Mutating a minibinder against a bacterial TrmH family RNA methyltransferase

Target sequence: MEIIVVLDNIRSGFNVGNILRTTEFLGIKKIIALGITPLPPHKEVIKTSLGAENNLEFERRYRLKSLIEELKKEKYKIIAIEQSKNSIPYYKFTKKFKKIALIVGNEIKGINKKHLQLCDYILEVPKKGKIKESLNVGIAFAIVLSHLVFHSKSS

Starting binder: QLEALIEALEEEIEELSDLADEVEDSDDDDDGEDIAIIEEIGKLKFKALRVLVEIDEKQEEEKEKKKKKKKKQ

Modelled complex:
């Protein structure tokens, strides 16, 4: 199974660095960053990636629609992490695919609805708590990526 | 003021992205130069946006530090 991690306009270097560290730890190699998303050698990214960037491949893109269309032509299944009308709880997703592009979006705005409509699946981390409105994007990413990596092998 | 500039720049970037998508979806077989120009402009605007966001974040951090010092004393 091949996974590409797509960072859709993530603003925080700390969130990006944590995502990079999680990605490398789980054996995934490819990062595509869109737009404003900071990448190494950005100092806030490096502070939290802690060297993981040295074992990752980076590409910068600027238009998510164009990227999604290219990835679909290359037979990637497009999976977004988002809470929406059409999302399902991540733990209910048990399908196996050879090629996955996993999209995580802006901390405030999420992923634009027009782009979510192009995704094959939308996975959420269901809220069960009452205090916080949303989960940190890097933490949600870690939960979903870990599920995809380990449960795809167990079915 | 800075927040307004950030929002305006974000809107411009979205409009450029939409324009590039429309050009790419057209029947014109030789769209490559037009798309390349639009994308280069977008790259510059994203770089500027990154700078503005980081300035805004530093200003908010400085305001929080001043508030904490006043409460301590």
């Amino acid at each position: 199974m091949e996974i590409i991690v797509v960072l859709d306009n993530i603003r925080s270097g700390f969130n990006v660095g944590n995502i990079l560290r999680t990605t490398e730890f789980l054996g995934i190699k490819k990062i595509i960053a869109l737009g404003i998303t900071p990448l190494p050698p950005h100092k806030e990214v490096i502070k939290t990636s802690l060297g993981a960037e040295n074992n990752l491949e980076f590409e910068r893109r600027y238009r998510l629609k164009s990227l999604i269309e290219e990835l679909k032509k290359e037979k990637y299944k497009i999976i977004a992490i988002e809470q929406s009308k059409n999302s399902i709880p991540y733990y209910k997703f048990t399908k196996k695919f050879k090629k996955i592009a996993l999209i995580v979006g802006n901390e405030i705005k999420g992923i634009n609805k027009k782009h979510l409509q192009l995704c094959d699946y939308i996975l959420e981390v269901p809220k069960k708590g009452k205090i916080k409105e949303s989960l940190n994007v890097g933490i949600a990413f870690a939960i979903v990526l870990s599920h995809l990596v380990f449960h795809s092998k167990s079915s | 003021q800075l927040e307004a500039l950030i929002e305006a720049l974000e809107e411009e970037i979205e409009e450029l992205s939409d324009l590039a998508d429309e050009v790419e979806d057209s029947d014109d077989d030789d769209d490559g130069e037009d798309i390349a120009i639009i994308e280069e402009i977008g790259k510059l605007k994203f770089k500027a946006l990154r700078v503005l966001v980081e300035i805004d974040e530093k200003q908010e951090e400085e305001k929080e530090k001043k508030k904490k010092k006043k409460k301590k004393q």

All structures and binding effects described here were predicted computationally and are not experimental findings.

Step 1. The binder received leucine in place of Lys68. Judged against the starting design, its predicted hold on the target was firmer. Neither side chain, on the second helix, made lasting contact with the target, so the contacts did not explain the gain. This variant became the current lead.

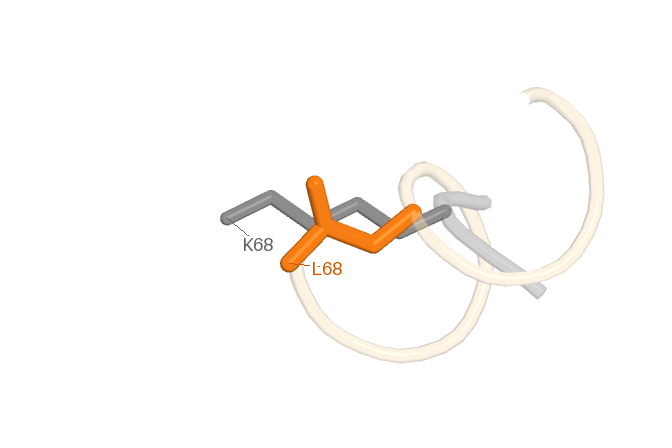
Leucine in place of Lys68, with no target residue near enough to draw; close-ups show old side chains in gray, new ones in orange and target residues in blue. Dashes in these pictures mark polar contacts in a single prediction; the discussion ignores those that don't recur across predictions.

Step 2. Glutamate went in place of Asp29, threonine in place of Glu39 and asparagine in place of Phe46. One would have expected far weaker binding than with the current lead. No reliable bound arrangement emerged. Asp29 had sat in a loop without steady contact, but Glu39 had formed a salt bridge with target Arg63, and Phe46 had rested against target Gly35, Ile36 and Tyr62. Losing either the charge or the ring could have mattered.

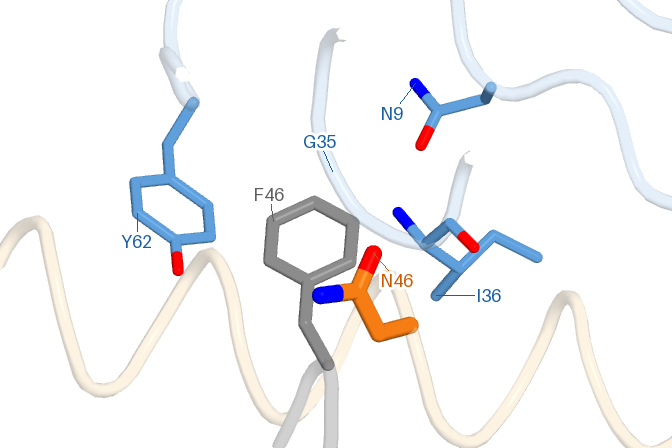
Asparagine in place of Phe46, with target Asn9, Gly35, Ile36 and Tyr62.

Step 3. Alanine went in place of both Ile6 and Ile35. The predicted interaction suffered badly, and the binder could not be placed with confidence. These isoleucines, one on each helix, had only grazed target Arg11 and Arg63, respectively. Such faint contacts hardly explained the loss; perhaps the larger side chains had supported the binder's own fold.

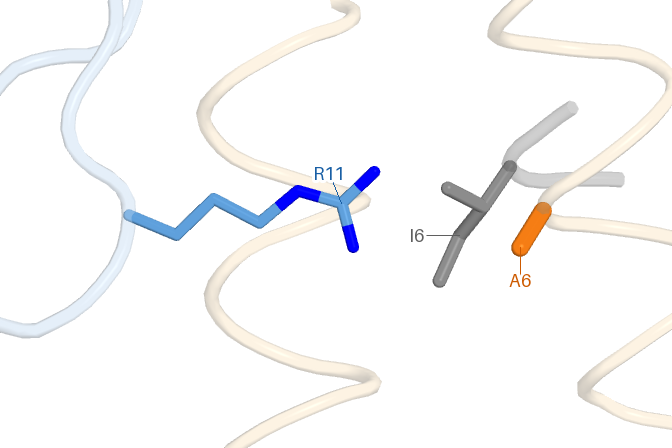
Alanine in place of Ile6, with target Arg11.

Step 4. The only mutation was asparagine in place of Phe46. Judged against the current lead, the modelled hold was far looser, with no dependable binding geometry. A small polar amide presumably could not cover target Gly35, Ile36 and Tyr62 as the ring had, and this version of the binder apparently depended on that cover. This mutation alone could have accounted for step 2.

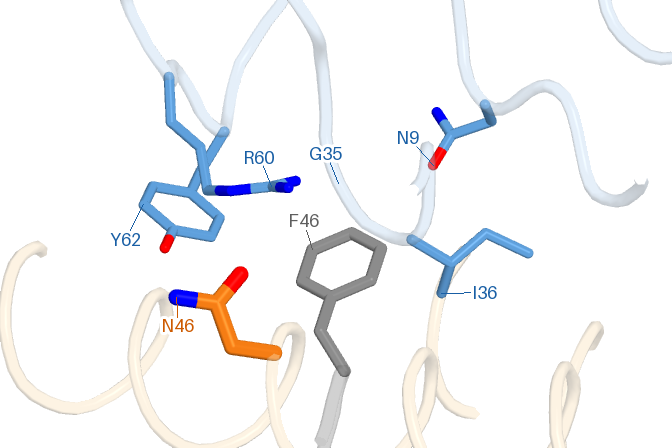
Asparagine in place of Phe46, with target Asn9, Gly35, Ile36, Arg60 and Tyr62.

Step 5. The first helix received glutamine in place of Glu10 and tyrosine in place of Ala20. Binding was expected to be much weaker, and the complex was left uncertain. Glu10 had paired with target Arg11 and Lys109, while Ala20 had nestled against target Arg63. Lost charge, added bulk or both could have been responsible.

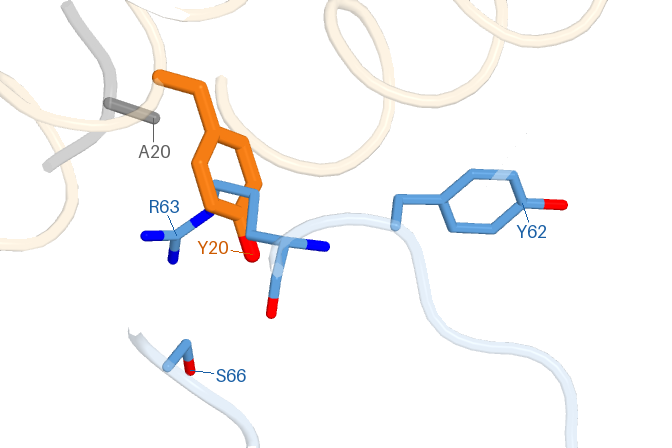
Tyrosine in place of Ala20, with target Tyr62, Arg63 and Ser66.

Step 6. This variant had glutamine in place of both Glu10 and Arg50, and asparagine in place of Asp21. The computed interaction suffered heavily, again without a trustworthy placement. Besides neutralizing Glu10, the mutations removed the charge from Asp21, which had bridged to target Arg63 and leaned on target Lys65. They also shortened Arg50, which had hydrogen bonded to the target backbone at Arg11 and Ile36 and lain against Ile36 and Pro38. The blame could not be divided.

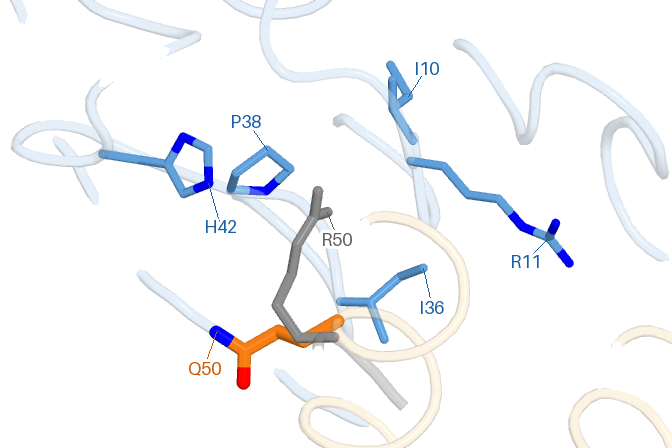
Glutamine in place of Arg50, with target Ile10, Arg11, Ile36, Pro38 and His42.

Step 7. Serine went in place of Ala8 and leucine in place of Gly42. Against the current lead, the predicted hold was far firmer. Position 8 stayed out of contact, but Leu42, on the second helix, settled against target Arg63 where glycine had offered nothing. Leucine can cover the hydrocarbon stem of an arginine and favors a helix more than glycine does, making it the likelier contributor, although it was not tested alone. Binder Glu14 lost a hydrogen bond to target Asn112. Both mutations were carried forward.

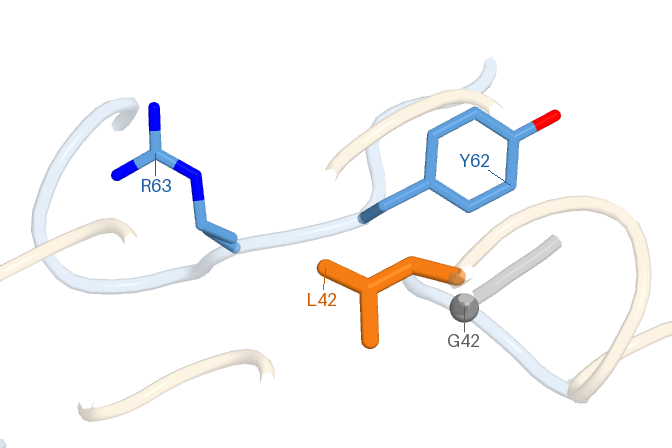
Leucine in place of Gly42, with target Tyr62 and Arg63.

Step 8. The mutations were serine in place of Glu14, tyrosine in place of Ala20 and phenylalanine in place of Glu24. One would have expected this variant to bind far more weakly than the current lead. Tyr20 still met target Arg63, but Phe24 gave up the salt bridge to it and found no new partner. Ser14 lost only marginal contacts with target Asn112 and Lys114. Removing an unfavorable approach between Glu24 and target Glu69 evidently did not make up for the rest.

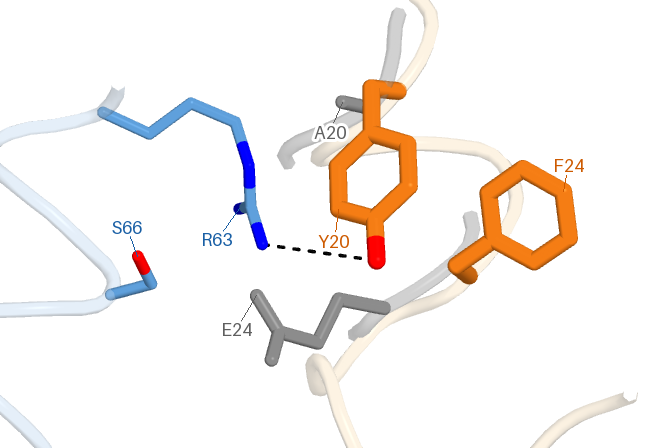
Phenylalanine in place of Glu24 and tyrosine in place of Ala20, with target Arg63 and Ser66.

Step 9. Valine went in place of Ala20 and leucine in place of Lys43. The modelled interaction suffered greatly. Both positions kept their target partners, Arg63 and Tyr62 respectively, while binder Val53 slipped away from target Ile36. The contacts explained little, though branched valine may have fitted the helix or the space beside Arg63 less well than alanine.

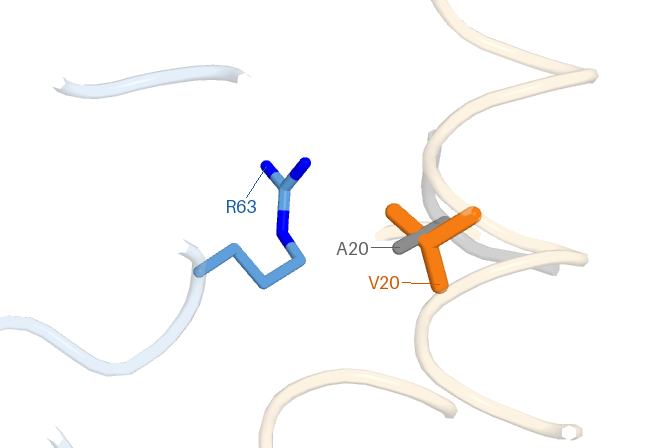
Valine in place of Ala20, with target Arg63.

Step 10. Glutamine went in place of both Glu10 and Asp18, and isoleucine in place of Phe46. The predicted hold was looser than the current lead's. Gln10 and Gln18 made hydrogen bonds to target Lys109 and Lys114 instead of salt bridges, and the link from position 10 to target Arg11 disappeared. Ile46 kept the ring's partners, although binder Val53 again lost target Ile36. Reduced charge attraction was a plausible cause, but was not isolated.

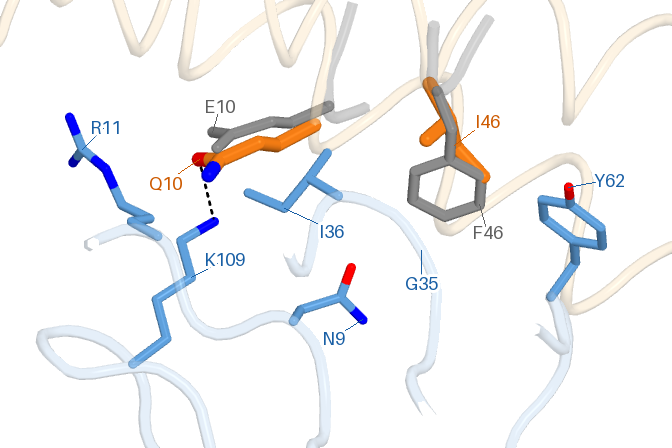
Isoleucine in place of Phe46 and glutamine in place of Glu10, with target Asn9, Arg11, Gly35, Ile36, Tyr62 and Lys109.

Step 11. Arginine went in place of Glu3, early in the first helix. The variant was expected to bind about as tightly as the current lead. Neither residue engaged the target, which fitted the indifference to a charge reversal. Binder Glu61 moved away from the like charge of target Glu44 without apparent benefit, and the mutation was not kept.

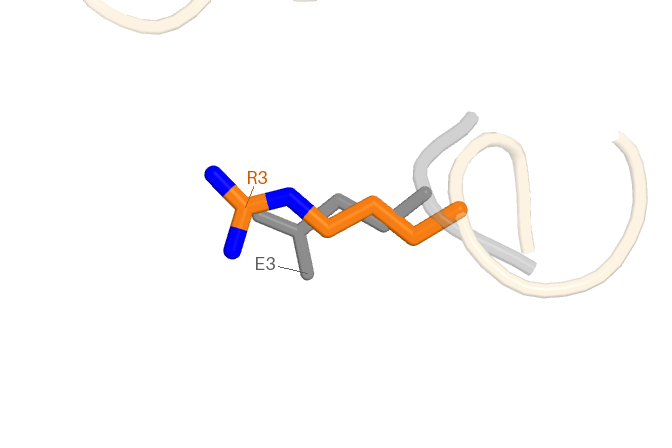
Arginine in place of Glu3, with no target residue near enough to draw.

Step 12. Tyrosine went in place of Phe46 and tryptophan in place of Arg50. The predicted interaction suffered. Tyr46 preserved the contacts of phenylalanine. Trp50 lay against target Ile36 and His42, but lost the contact with Pro38 and the hydrogen bonds to the target backbone. Arginine's long, flexible hydrogen bond donor probably suited that loop better, though the added hydroxyl at position 46 could also have cost something.

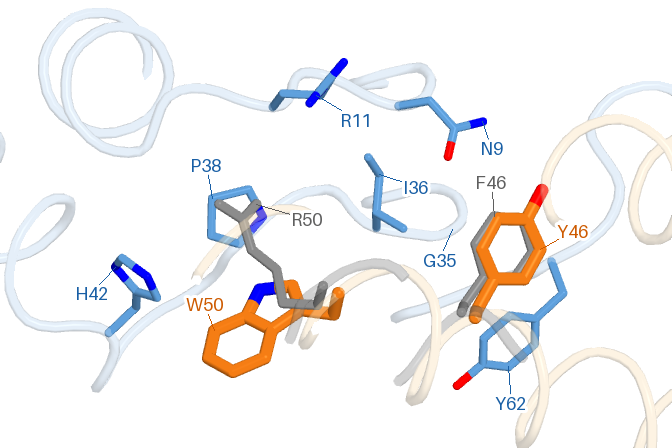
Tyrosine in place of Phe46 and tryptophan in place of Arg50, with target Asn9, Arg11, Gly35, Ile36, Pro38, His42 and Tyr62.

Step 13. This variant carried methionine in place of Ile6, threonine in place of Asp21 and asparagine in place of Val53. Its computed hold was far looser than the current lead's, and no convincing complex formed. Ile6 had no stable target contact by then. Threonine could not reproduce Asp21's salt bridge to target Arg63, and asparagine put a polar group where Val53 had covered target Arg11 and Ile36. Either change might have been costly.

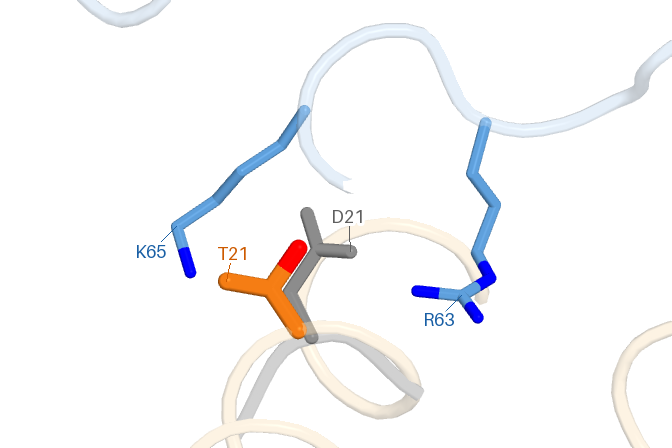
Threonine in place of Asp21, with target Arg63 and Lys65.

Step 14. Aspartate went in place of Glu24 and glutamine in place of Leu42. One would have expected much weaker binding. Asp24 kept the salt bridge to target Arg63 and avoided target Glu69, whereas Gln42 only brushed target Tyr62 and Arg63. That pointed toward the loss of leucine's nonpolar contact, without proving it.

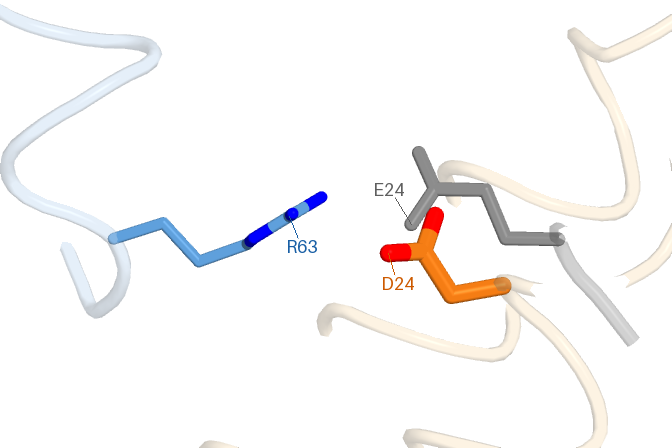
Aspartate in place of Glu24, with target Arg63.

Step 15. Glutamate went in place of Leu42 and asparagine in place of Glu57. The modelled interaction suffered severely, leaving the binder's position unresolved. Glu57 had sat unfavorably near target Glu44, so neutralizing it seemed the less likely problem. Target Arg63 already had several acidic partners, and another was probably a poor trade for leucine's nonpolar surface.

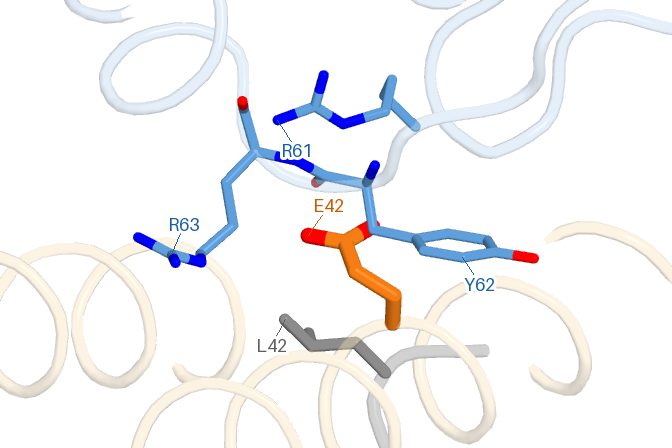
Glutamate in place of Leu42, with target Arg61, Tyr62 and Arg63.

Step 16. The second helix received leucine in place of Val53 and aspartate in place of both Glu54 and Glu57. Judged against the current lead, the predicted hold was firmer. Leu53 still covered target Arg11 and Ile36, and Asp54 kept the hydrogen bond to target His42. Asp57 exchanged an approach to target Glu44 for a salt bridge with target Arg11, while binder Arg50 stopped lying against Ile36. Turning repulsion into attraction was a reasonable explanation, though leucine's greater size may have helped too. All three mutations were carried forward.

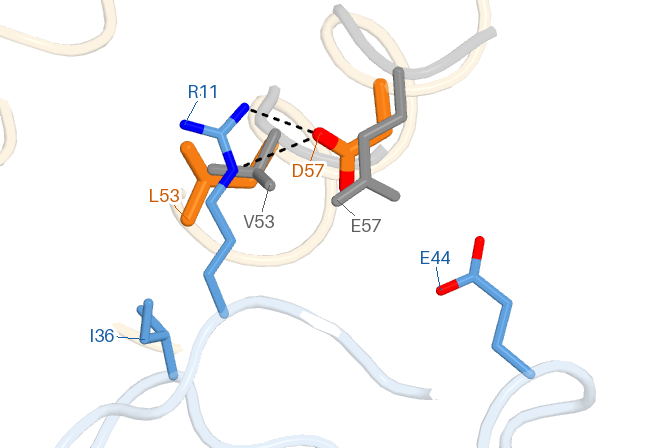
Leucine in place of Val53 and aspartate in place of Glu57, with target Arg11, Ile36 and Glu44.

Step 17. Aspartate went in place of both Glu14 and Ser17, and asparagine in place of Phe46. Binding was expected to roughly match the current lead's. Asn46 kept target Gly35 and Tyr62 but lost Ile36, which binder Arg50 touched again. Asp14 made no steady contact. Position 17, formerly just skimming target Arg63, now formed a salt bridge with target Lys114, as did binder Asp21. Binder Glu39 also leaned on Arg63, and Asp25 moved clear of target Glu69. These gains may have offset the missing ring, but the lead stayed unchanged.

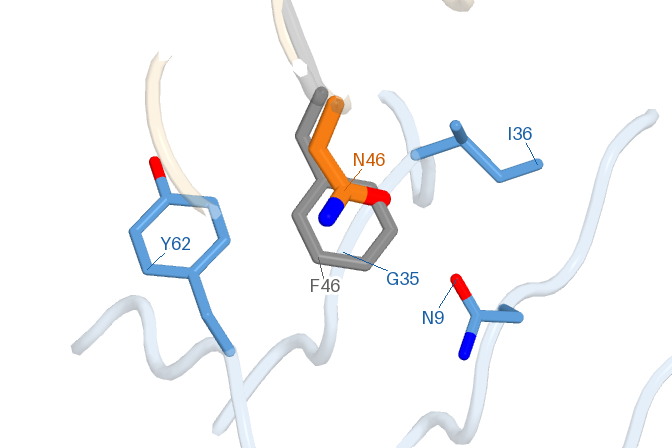
Asparagine in place of Phe46, with target Asn9, Gly35, Ile36 and Tyr62.

Step 18. Serine went in place of Gln1, aspartate in place of Ser17 and asparagine in place of Phe46. The predicted interaction was essentially unaffected, and the mutations were not kept. Position 1 stayed off the target. Again Asp17 paired with target Lys114, Asn46 lost target Ile36, and binder Glu39 leaned on target Arg63. The contrast with step 4 suggested that Asp17, the mutations accumulated since, or both had made the ring less essential.

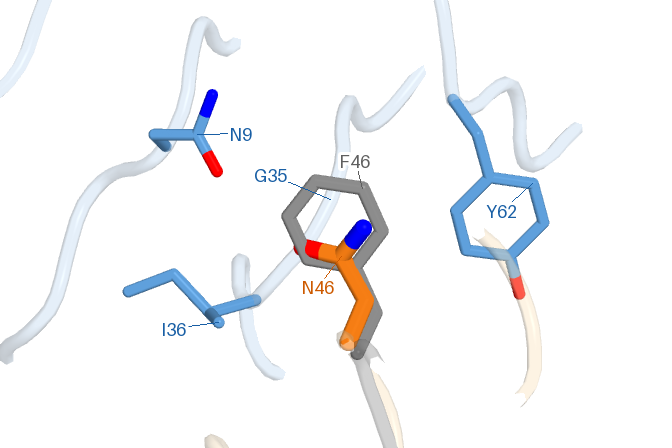
Asparagine in place of Phe46, beside target Asn9, Gly35, Ile36 and Tyr62.

The best design came from step 16 and combined Ser8, Leu42, Leu53, Asp54, Asp57 and Leu68. It was predicted to bind far better than the starting design, with a confidently modelled interface.

Final binder: QLEALIESLEEEIEELSDLADEVEDSDDDDDGEDIAIIEEILKLKFKALRVLLDIDDKQEEEKEKKKLKKKKQ

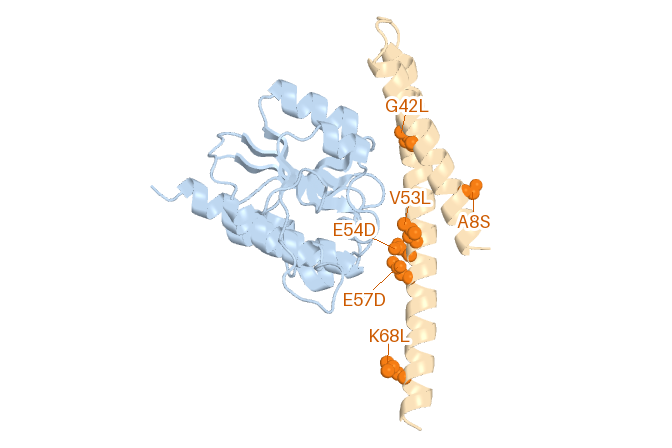
The final complex, with the target in pale blue, the binder in pale orange and the side chains that differ from the start as orange spheres.

The predictions favored acidic side chains facing this target's basic residues: binder Glu10 at Lys109, Asp18 at Lys114, Asp25 at Lys65, Asp56 and Asp57 at Arg11, and Asp21, Glu24 and Glu39 around Arg63. Target Arg63 also appeared to want nonpolar cover, from a small alanine at binder position 20 and leucine at 42.

Along the second helix, the favored design laid Phe46, Leu49 and Leu53 over the patch around target Ile36, with Lys43 against target Tyr62. Binder Arg50 supplied hydrogen bonds to the target backbone, and Asp54 one to target His42.

The predictions argued against larger residues at position 20, polar ones at 42 or 53, replacing Arg50, neutralizing the bridging acids and trimming Ile6 and Ile35, although all of that evidence came from combined mutations. They favored keeping Phe46, since asparagine was tolerated there only in a stronger lead that also carried Asp17.